Client: A tyrosine on one strand of my target, the DUF7716 domain-containing protein from Paracoccus zhejiangensis, sits against two heavy-chain loops of my antibody Fv.

The target is: MIISEVLADPTAYLWKDALFAEPVKPLTAETPCMVHDPNDVEDDELDLPNAVVEAGFDYVIAMQTVQSIVENARLQGRGDSLEDRLRALNFYLENDAFITF

The starting design is: VH: DVQLQESGPSLVKPSQTLSLTCSVTGDSSTDNDLSWIRKFPGNRLEYMGYVDFARRTGYNPSLKSRISITRDTSKNQYYLDLNSVTTEDTATYYCANEWLDYWGQGTLVTVSA VL: DIVLTQSPATLSVTPGNSVSLSCRASQSVLYELHWYQQKSHESPRLLIKYASTLESGIPSRFSGSGSGTDFTLSINSVETEDFGMYFCQQSQQRPWTFGGGTKLEIK

Predicted starting complex, target first:
């Protein structure tokens, strides 16, 4: 899947799952990703689910946090566009803080 | 349901390291992002820091380099180490998930000679 | 650090009356302001997130308002089970900080 599909409706995903993505900075709408149970780990040495390792993805952030980022944007009157949601996500990943629009 | 439980010593001597464990059970086994918070006598709360799934950390600058938060994925446990404690570190210590919507019961740690 | 100042420190109320608790931030926290209740011998309980969103399972007599630097927690028709400590907390930037608390007690 791609980042824009996750950002279209973050609440369609379990809050306790995590976002994993192709290790690029910044993330783009077309960046390959998956939402996966981070504890679905068969190989203790890797600390990552096999599906994540096989895709070549890295941990990005918890889905609970993705949901919070989008809600923050929505409360500012800006959370309806994928462009704004993506900008908010990338800002949070870089700054450990919510964006101000 | 998520269940969080703190464990460790209730009494620590000054200059020693305070070491606590947070055990996570229940349906939130996938929530690997964990925070530590403490409540001092007099009801003041202090956010201490967090560790995420990738073992990235963010610590309160007030604790400087005294704090370490780590995790063990095989045990679904998280650890707090606070070095060089003083009586001012006497507090009830809580673990909570990253966004503080699930809290453990808390454990009182007294720092005294 | 963002300082959260809660007032009053203590609020005495007769059950059935309504109250408002204040939280003021030293700088804007947008809507990243959350309210917790802590009763004696219990852990903090999230009541309100993002200034005004009621957490699932919290009675509708609780409500929150405000944005930026000035926030209010309102309790309509206080019940005996509502007595305890109330804290605000900001998540706009690290380190996250708590207010000093308001004690709600029976008049």

Consultant: That is Y59. Numbering runs sequentially along each chain; I mark binder residues heavy or light, and unmarked ones are the target's. All structures and binding changes here are computed, not measured.

Client: Predict how complex formation responds to heavy R to M at position 56, heavy E to Q at position 98 and light R to E at position 94.

Consultant: It is predicted to be disfavoured. Light R94 forms a salt bridge with D96, whereas glutamate puts like charges together. Heavy M56 loses arginine's contacts with Y59 and the V60 backbone, while heavy Q98 still hydrogen-bonds to T65. Either loss could matter.

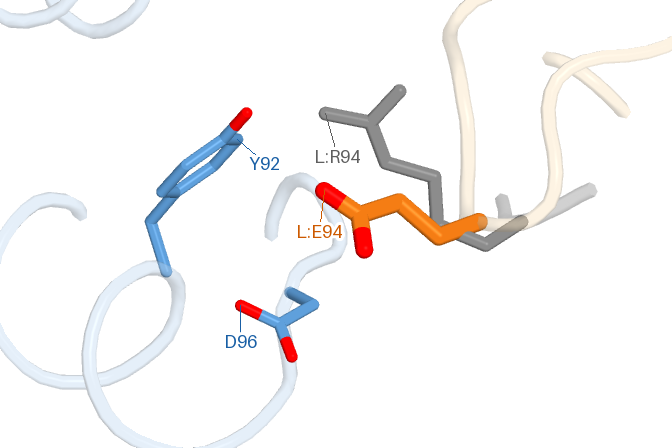
Light R to E at position 94 near Y92 and D96, with the old side chain gray, the new orange and target residues blue. Dashes in these pictures mark polar contacts in a single prediction; the text counts only contacts that most of the models share.

Client: Which way does affinity move with heavy S to R at position 29 and heavy D to E at position 101?

Consultant: Upward, by prediction, so this becomes the parent sequence, the basis for further mutations. Heavy R29 reaches K16 and N39, where serine has no lasting contact, and heavy E101 preserves the hydrogen bond to Q64. Longer reach may help at either position.

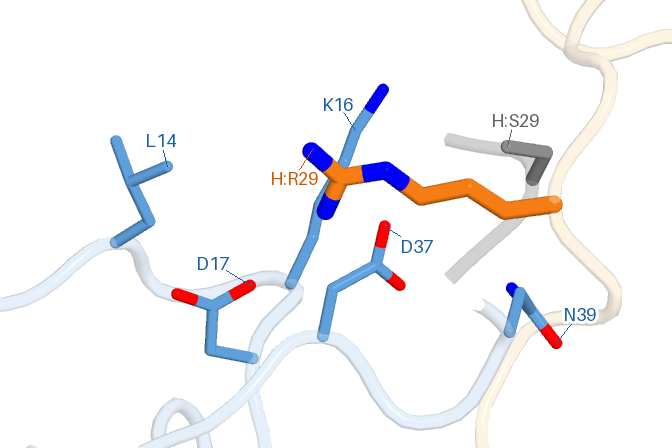
Heavy S to R at position 29, with K16, D17, D37 and N39.

Client: Is binding lower or higher after heavy R to V at position 55 and light R to N at position 94?

Consultant: Much lower, as modelled. The salt bridges to D47 and D96 both vanish, and the binder shifts on the target. Neutral side chains probably serve these acidic loops poorly.

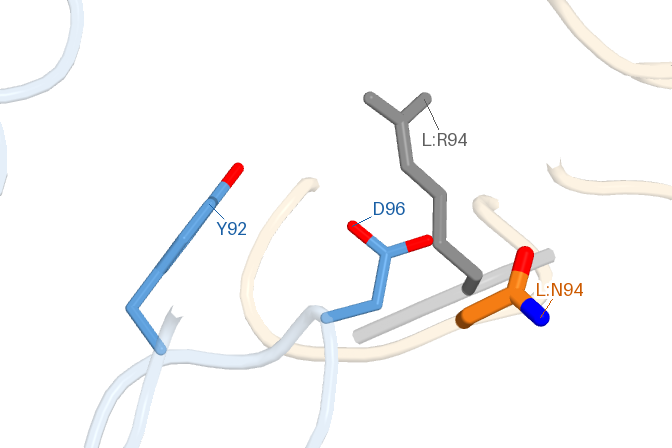
Light R to N at position 94, with Y92 and D96.

Client: True or false: heavy R to Q at position 29, F to I at position 53 and W to Y at position 99 would cost some binding.

Consultant: True, a loss is predicted. Heavy Q29 lets go of K16 and N39, heavy I53 loses F20 and L48, and heavy Y99 loses F98 while still bonding to T65. The smaller side chains seem to cover less hydrophobic surface.

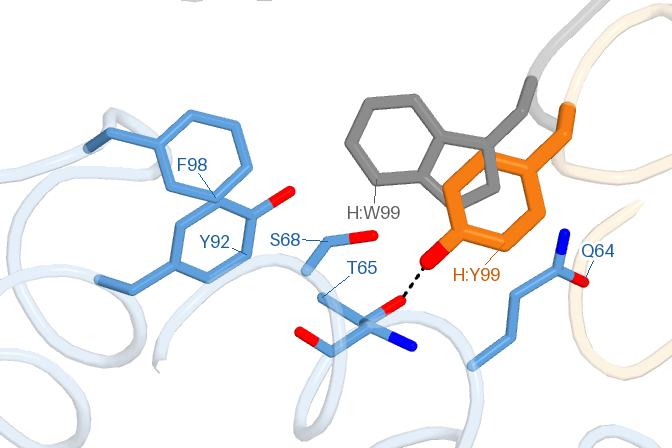
Heavy W to Y at position 99, with Q64, T65 and F98.

Client: Claim: heavy T to I at position 30, D to N at position 33 and Y to L at position 50 make a better binder. Agree or disagree?

Consultant: Agree, it is predicted to bind better, and all three join the parent sequence. Heavy N33 hydrogen-bonds to Y59, which the parent's aspartate only grazes, and heavy I30 now brushes K16 and N39. Yet heavy L50 loses tyrosine's bond to D96, and the light R94 salt bridge and heavy E98 bond to T65 drop out. The contacts don't fully explain the gain.

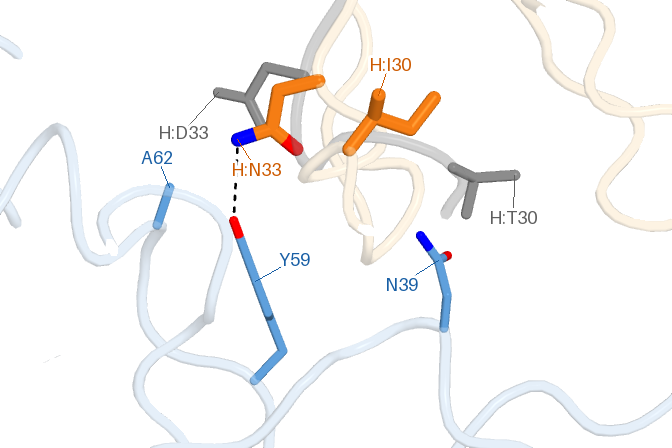
Heavy T to I at position 30 and D to N at position 33, with N39, Y59 and A62, the old binder overlaid on the new pose.

Client: What is the impact of heavy R to Y at position 29 and A to F at position 54?

Consultant: Computed binding strength falls sharply. Heavy Y29 loses the salt bridges that arginine makes here with D17 and D37. Heavy F54 reaches F20 and L48, but heavy F53 loses both, and heavy N33 loses its Y59 bond. The added ring may crowd its neighbour.

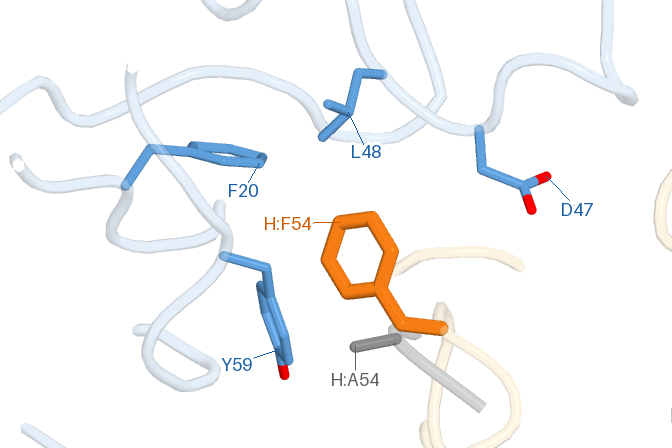
Heavy A to F at position 54, with F20, D47, L48 and Y59.

Client: Predict the outcome of heavy R to E at position 29, heavy R to V at position 56 and light Q to F at position 92.

Consultant: Complex formation is expected to be disfavoured. Heavy E29 gives up the bridges to D17 and D37, and heavy V56 appears too short to reach Y59 and V60. Light F92 trades one hydrogen bond to F98 for packing, keeping the bond between backbones.

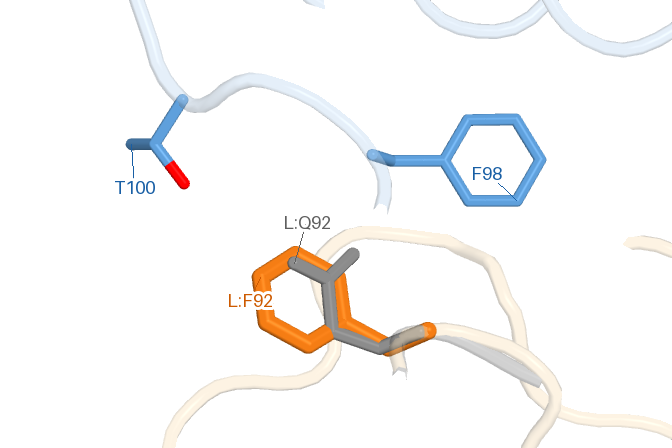
Light Q to F at position 92, with F98 and T100.

Client: Where does affinity go with heavy E to L at position 101, light Y to F at position 31 and light S to G at position 91?

Consultant: Downward, in the prediction. Heavy L101 loses the hydrogen bond to Q64, and light F31, lacking a hydroxyl, loses one to the L75 backbone. Light position 91 only skims F98 either way, so the missing bonds are plausible causes.

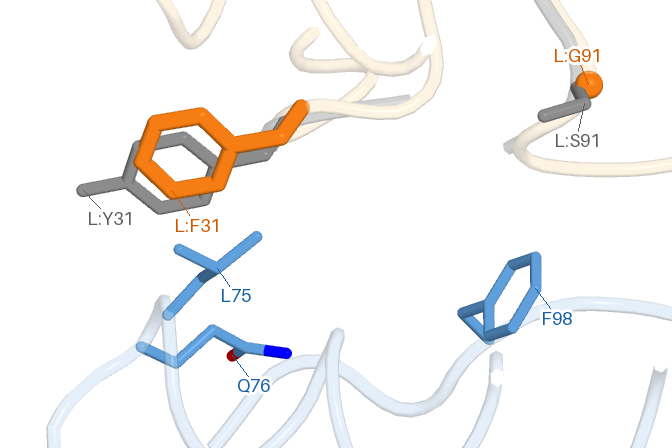
Light Y to F at position 31 and S to G at position 91, with L75, Q76 and F98.

Client: Is binding lower or higher after heavy R to A at position 29 and light Q to L at position 92?

Consultant: Neither; predicted binding is essentially the same, and the parent sequence stays. Heavy A29 exchanges its salt bridges for contact with W15, and light L92 keeps only the backbone-to-backbone bond with F98. Light R94 regains its D96 bridge, perhaps compensating.

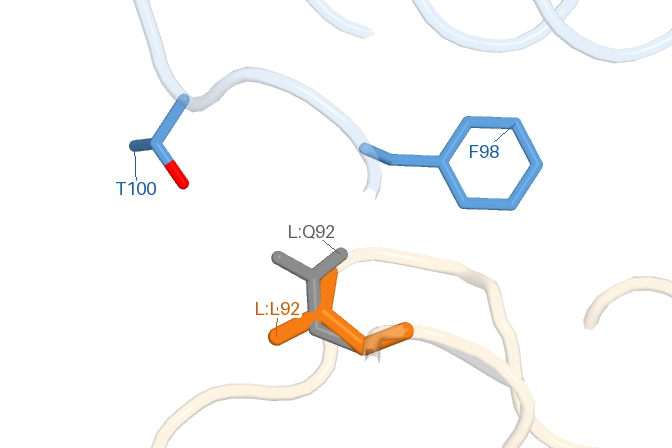
Light Q to L at position 92, with F98 and T100.

Client: True or false: light Y to W at position 31 and W to F at position 96 would cost binding.

Consultant: False; a gain is predicted, and both enter the parent sequence. Light W31 gives up tyrosine's hydrogen bond but lies against Q76 as well as L75, and heavy W99 picks up Y92. The broader ring may help, though light F96, with no stable target contact before or after, could act indirectly.

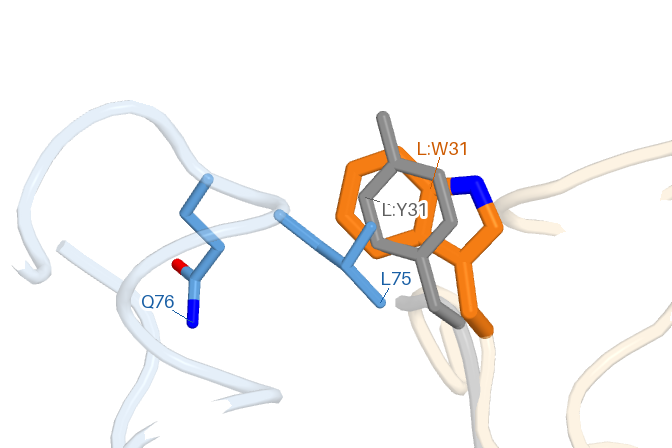
Light Y to W at position 31, with L75 and Q76.

Client: Claim: heavy R to N at position 29 with light R to E at position 94 beats the parent sequence. Agree?

Consultant: Disagree; it is modelled to bind worse. Heavy N29 loses contact with N39, and light E94 again replaces attraction to D96 with likely repulsion.

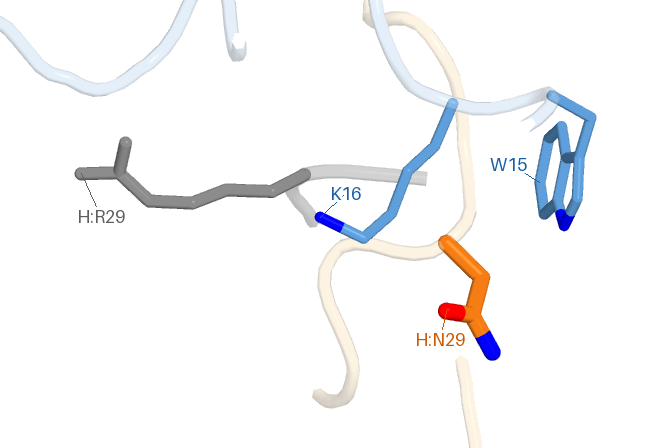
Heavy R to N at position 29, with W15 and K16, the old binder overlaid on the new pose.

Client: Identify the impact of heavy I to V at position 30 and light S to W at position 91.

Consultant: Predicted binding strength decreases greatly. Heavy V30 loses isoleucine's packing against W15. Light W91 still hardly meets F98, while nearby contacts with A97 and the D96 backbone disappear, suggesting that its bulk disturbs the loop.

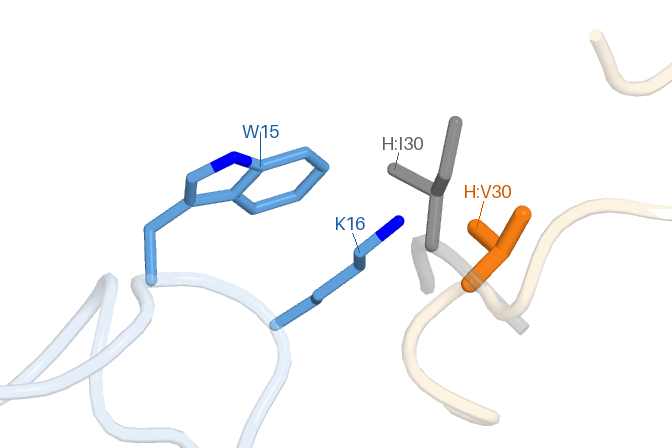
Heavy I to V at position 30, with W15 and K16.

Client: Predict the effect of light E to H at position 32 and S to V at position 91.

Consultant: Complex formation is computed to be less favourable. Light H32 touches N72 and F98 but lacks glutamate's hydrogen bond to N72, whose amide may prefer a carboxylate partner. Light V91 adds no contact, and heavy W99 loses Y92.

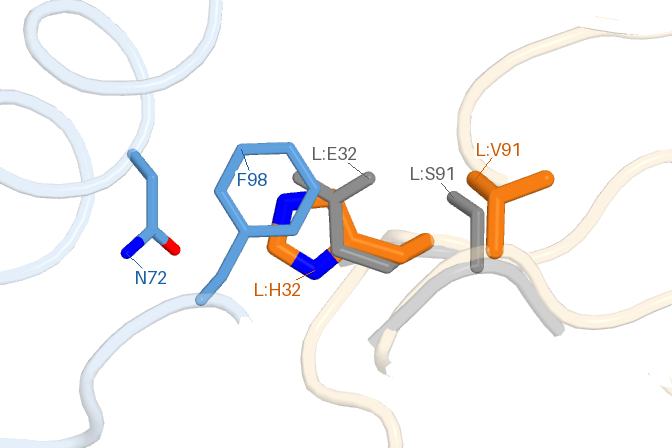
Light E to H at position 32 and S to V at position 91, with N72 and F98.

Client: Which direction does affinity take with heavy N to L at position 33 and R to K at position 55?

Consultant: Downward, as predicted. Heavy L33 cannot make asparagine's hydrogen bond to Y59. Heavy K55 retains the D47 salt bridge, so leucine is the likelier cause, though this step doesn't isolate it.

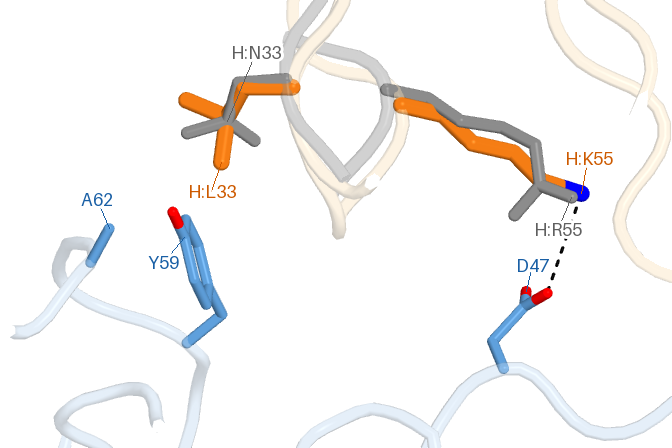
Heavy N to L at position 33 and R to K at position 55, with D47, Y59 and A62.

Client: Is binding lower or higher after heavy F to H at position 53 and light R to T at position 94?

Consultant: Lower, by computation. Heavy H53 swaps packing against F20 and L48 for hydrogen bonds to the P38 and D47 backbones. Light T94 keeps the backbone bond with D96 but has no charge for the salt bridge.

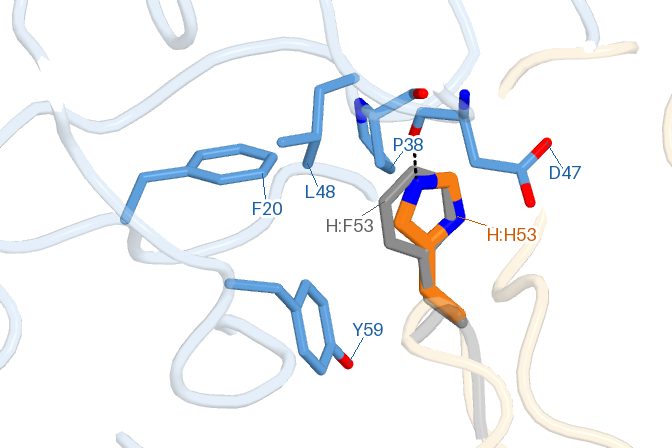
Heavy F to H at position 53, with F20, P38, D47, L48 and Y59.

Client: True or false: heavy R to G at position 29 and F to H at position 53 would cost binding.

Consultant: False; binding is predicted to hold about level, and the parent sequence stands. Heavy G29 loses N39, while heavy H53 keeps P38 and Y59. Histidine seems tolerable, which points to light T94 for the previous step's loss.

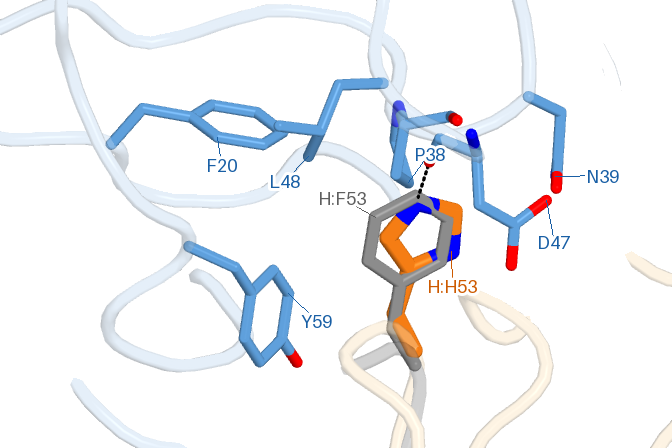
Heavy F to H at position 53, with P38, N39, D47 and Y59.

Client: Claim: heavy R to A at position 29 with light Q to F at position 92 binds better. Agree or disagree?

Consultant: Disagree; predicted binding is about equal, so neither is kept. Heavy A29 touches K16 instead of N39, and light F92 again trades one hydrogen bond for packing against F98. That suggests the earlier loss involving light F92 owes more to heavy V56 or heavy E29.

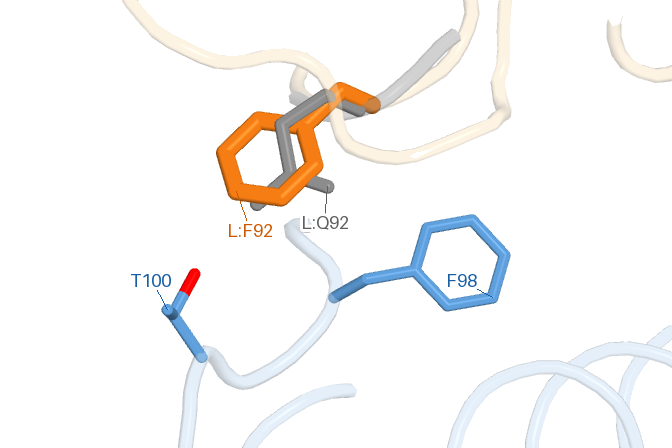
Light Q to F at position 92, with F98 and T100.

Client: Which design is best overall?

Consultant: The current parent sequence, predicted to bind far better than the start. It carries heavy R29, I30, N33, L50 and E101, plus light W31 and F96: VH: DVQLQESGPSLVKPSQTLSLTCSVTGDSRIDNNLSWIRKFPGNRLEYMGLVDFARRTGYNPSLKSRISITRDTSKNQYYLDLNSVTTEDTATYYCANEWLEYWGQGTLVTVSA VL: DIVLTQSPATLSVTPGNSVSLSCRASQSVLWELHWYQQKSHESPRLLIKYASTLESGIPSRFSGSGSGTDFTLSINSVETEDFGMYFCQQSQQRPFTFGGGTKLEIK

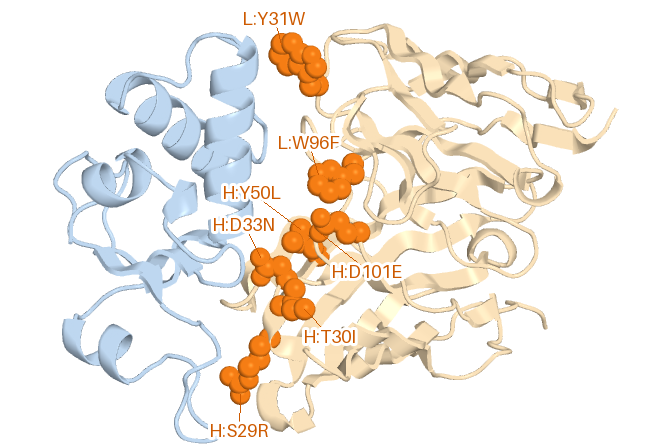
The whole final complex, target pale blue and binder pale orange, with side chains that differ from the start as orange spheres.

Client: What does this target want from a binder?

Consultant: The predictions favour positive charges at heavy 55 and light 94, facing D47 and D96, and arginine at heavy 56 along Y59. They favour rings for packing: heavy F53 against P38 and Y59, heavy W99 against Y92 and F98, and light W31 over L75 and Q76. Polar partners suit heavy 33, heavy 101 and light 32, which bond to Y59, Q64 and N72 respectively. Heavy 29 and light 92 look more permissive.

Because the mutations come in groups, these preferences are inferences. They argue against an acid at light 94, bulky rings at heavy 54 or light 91, and hydrophobic replacements for those three polar partners.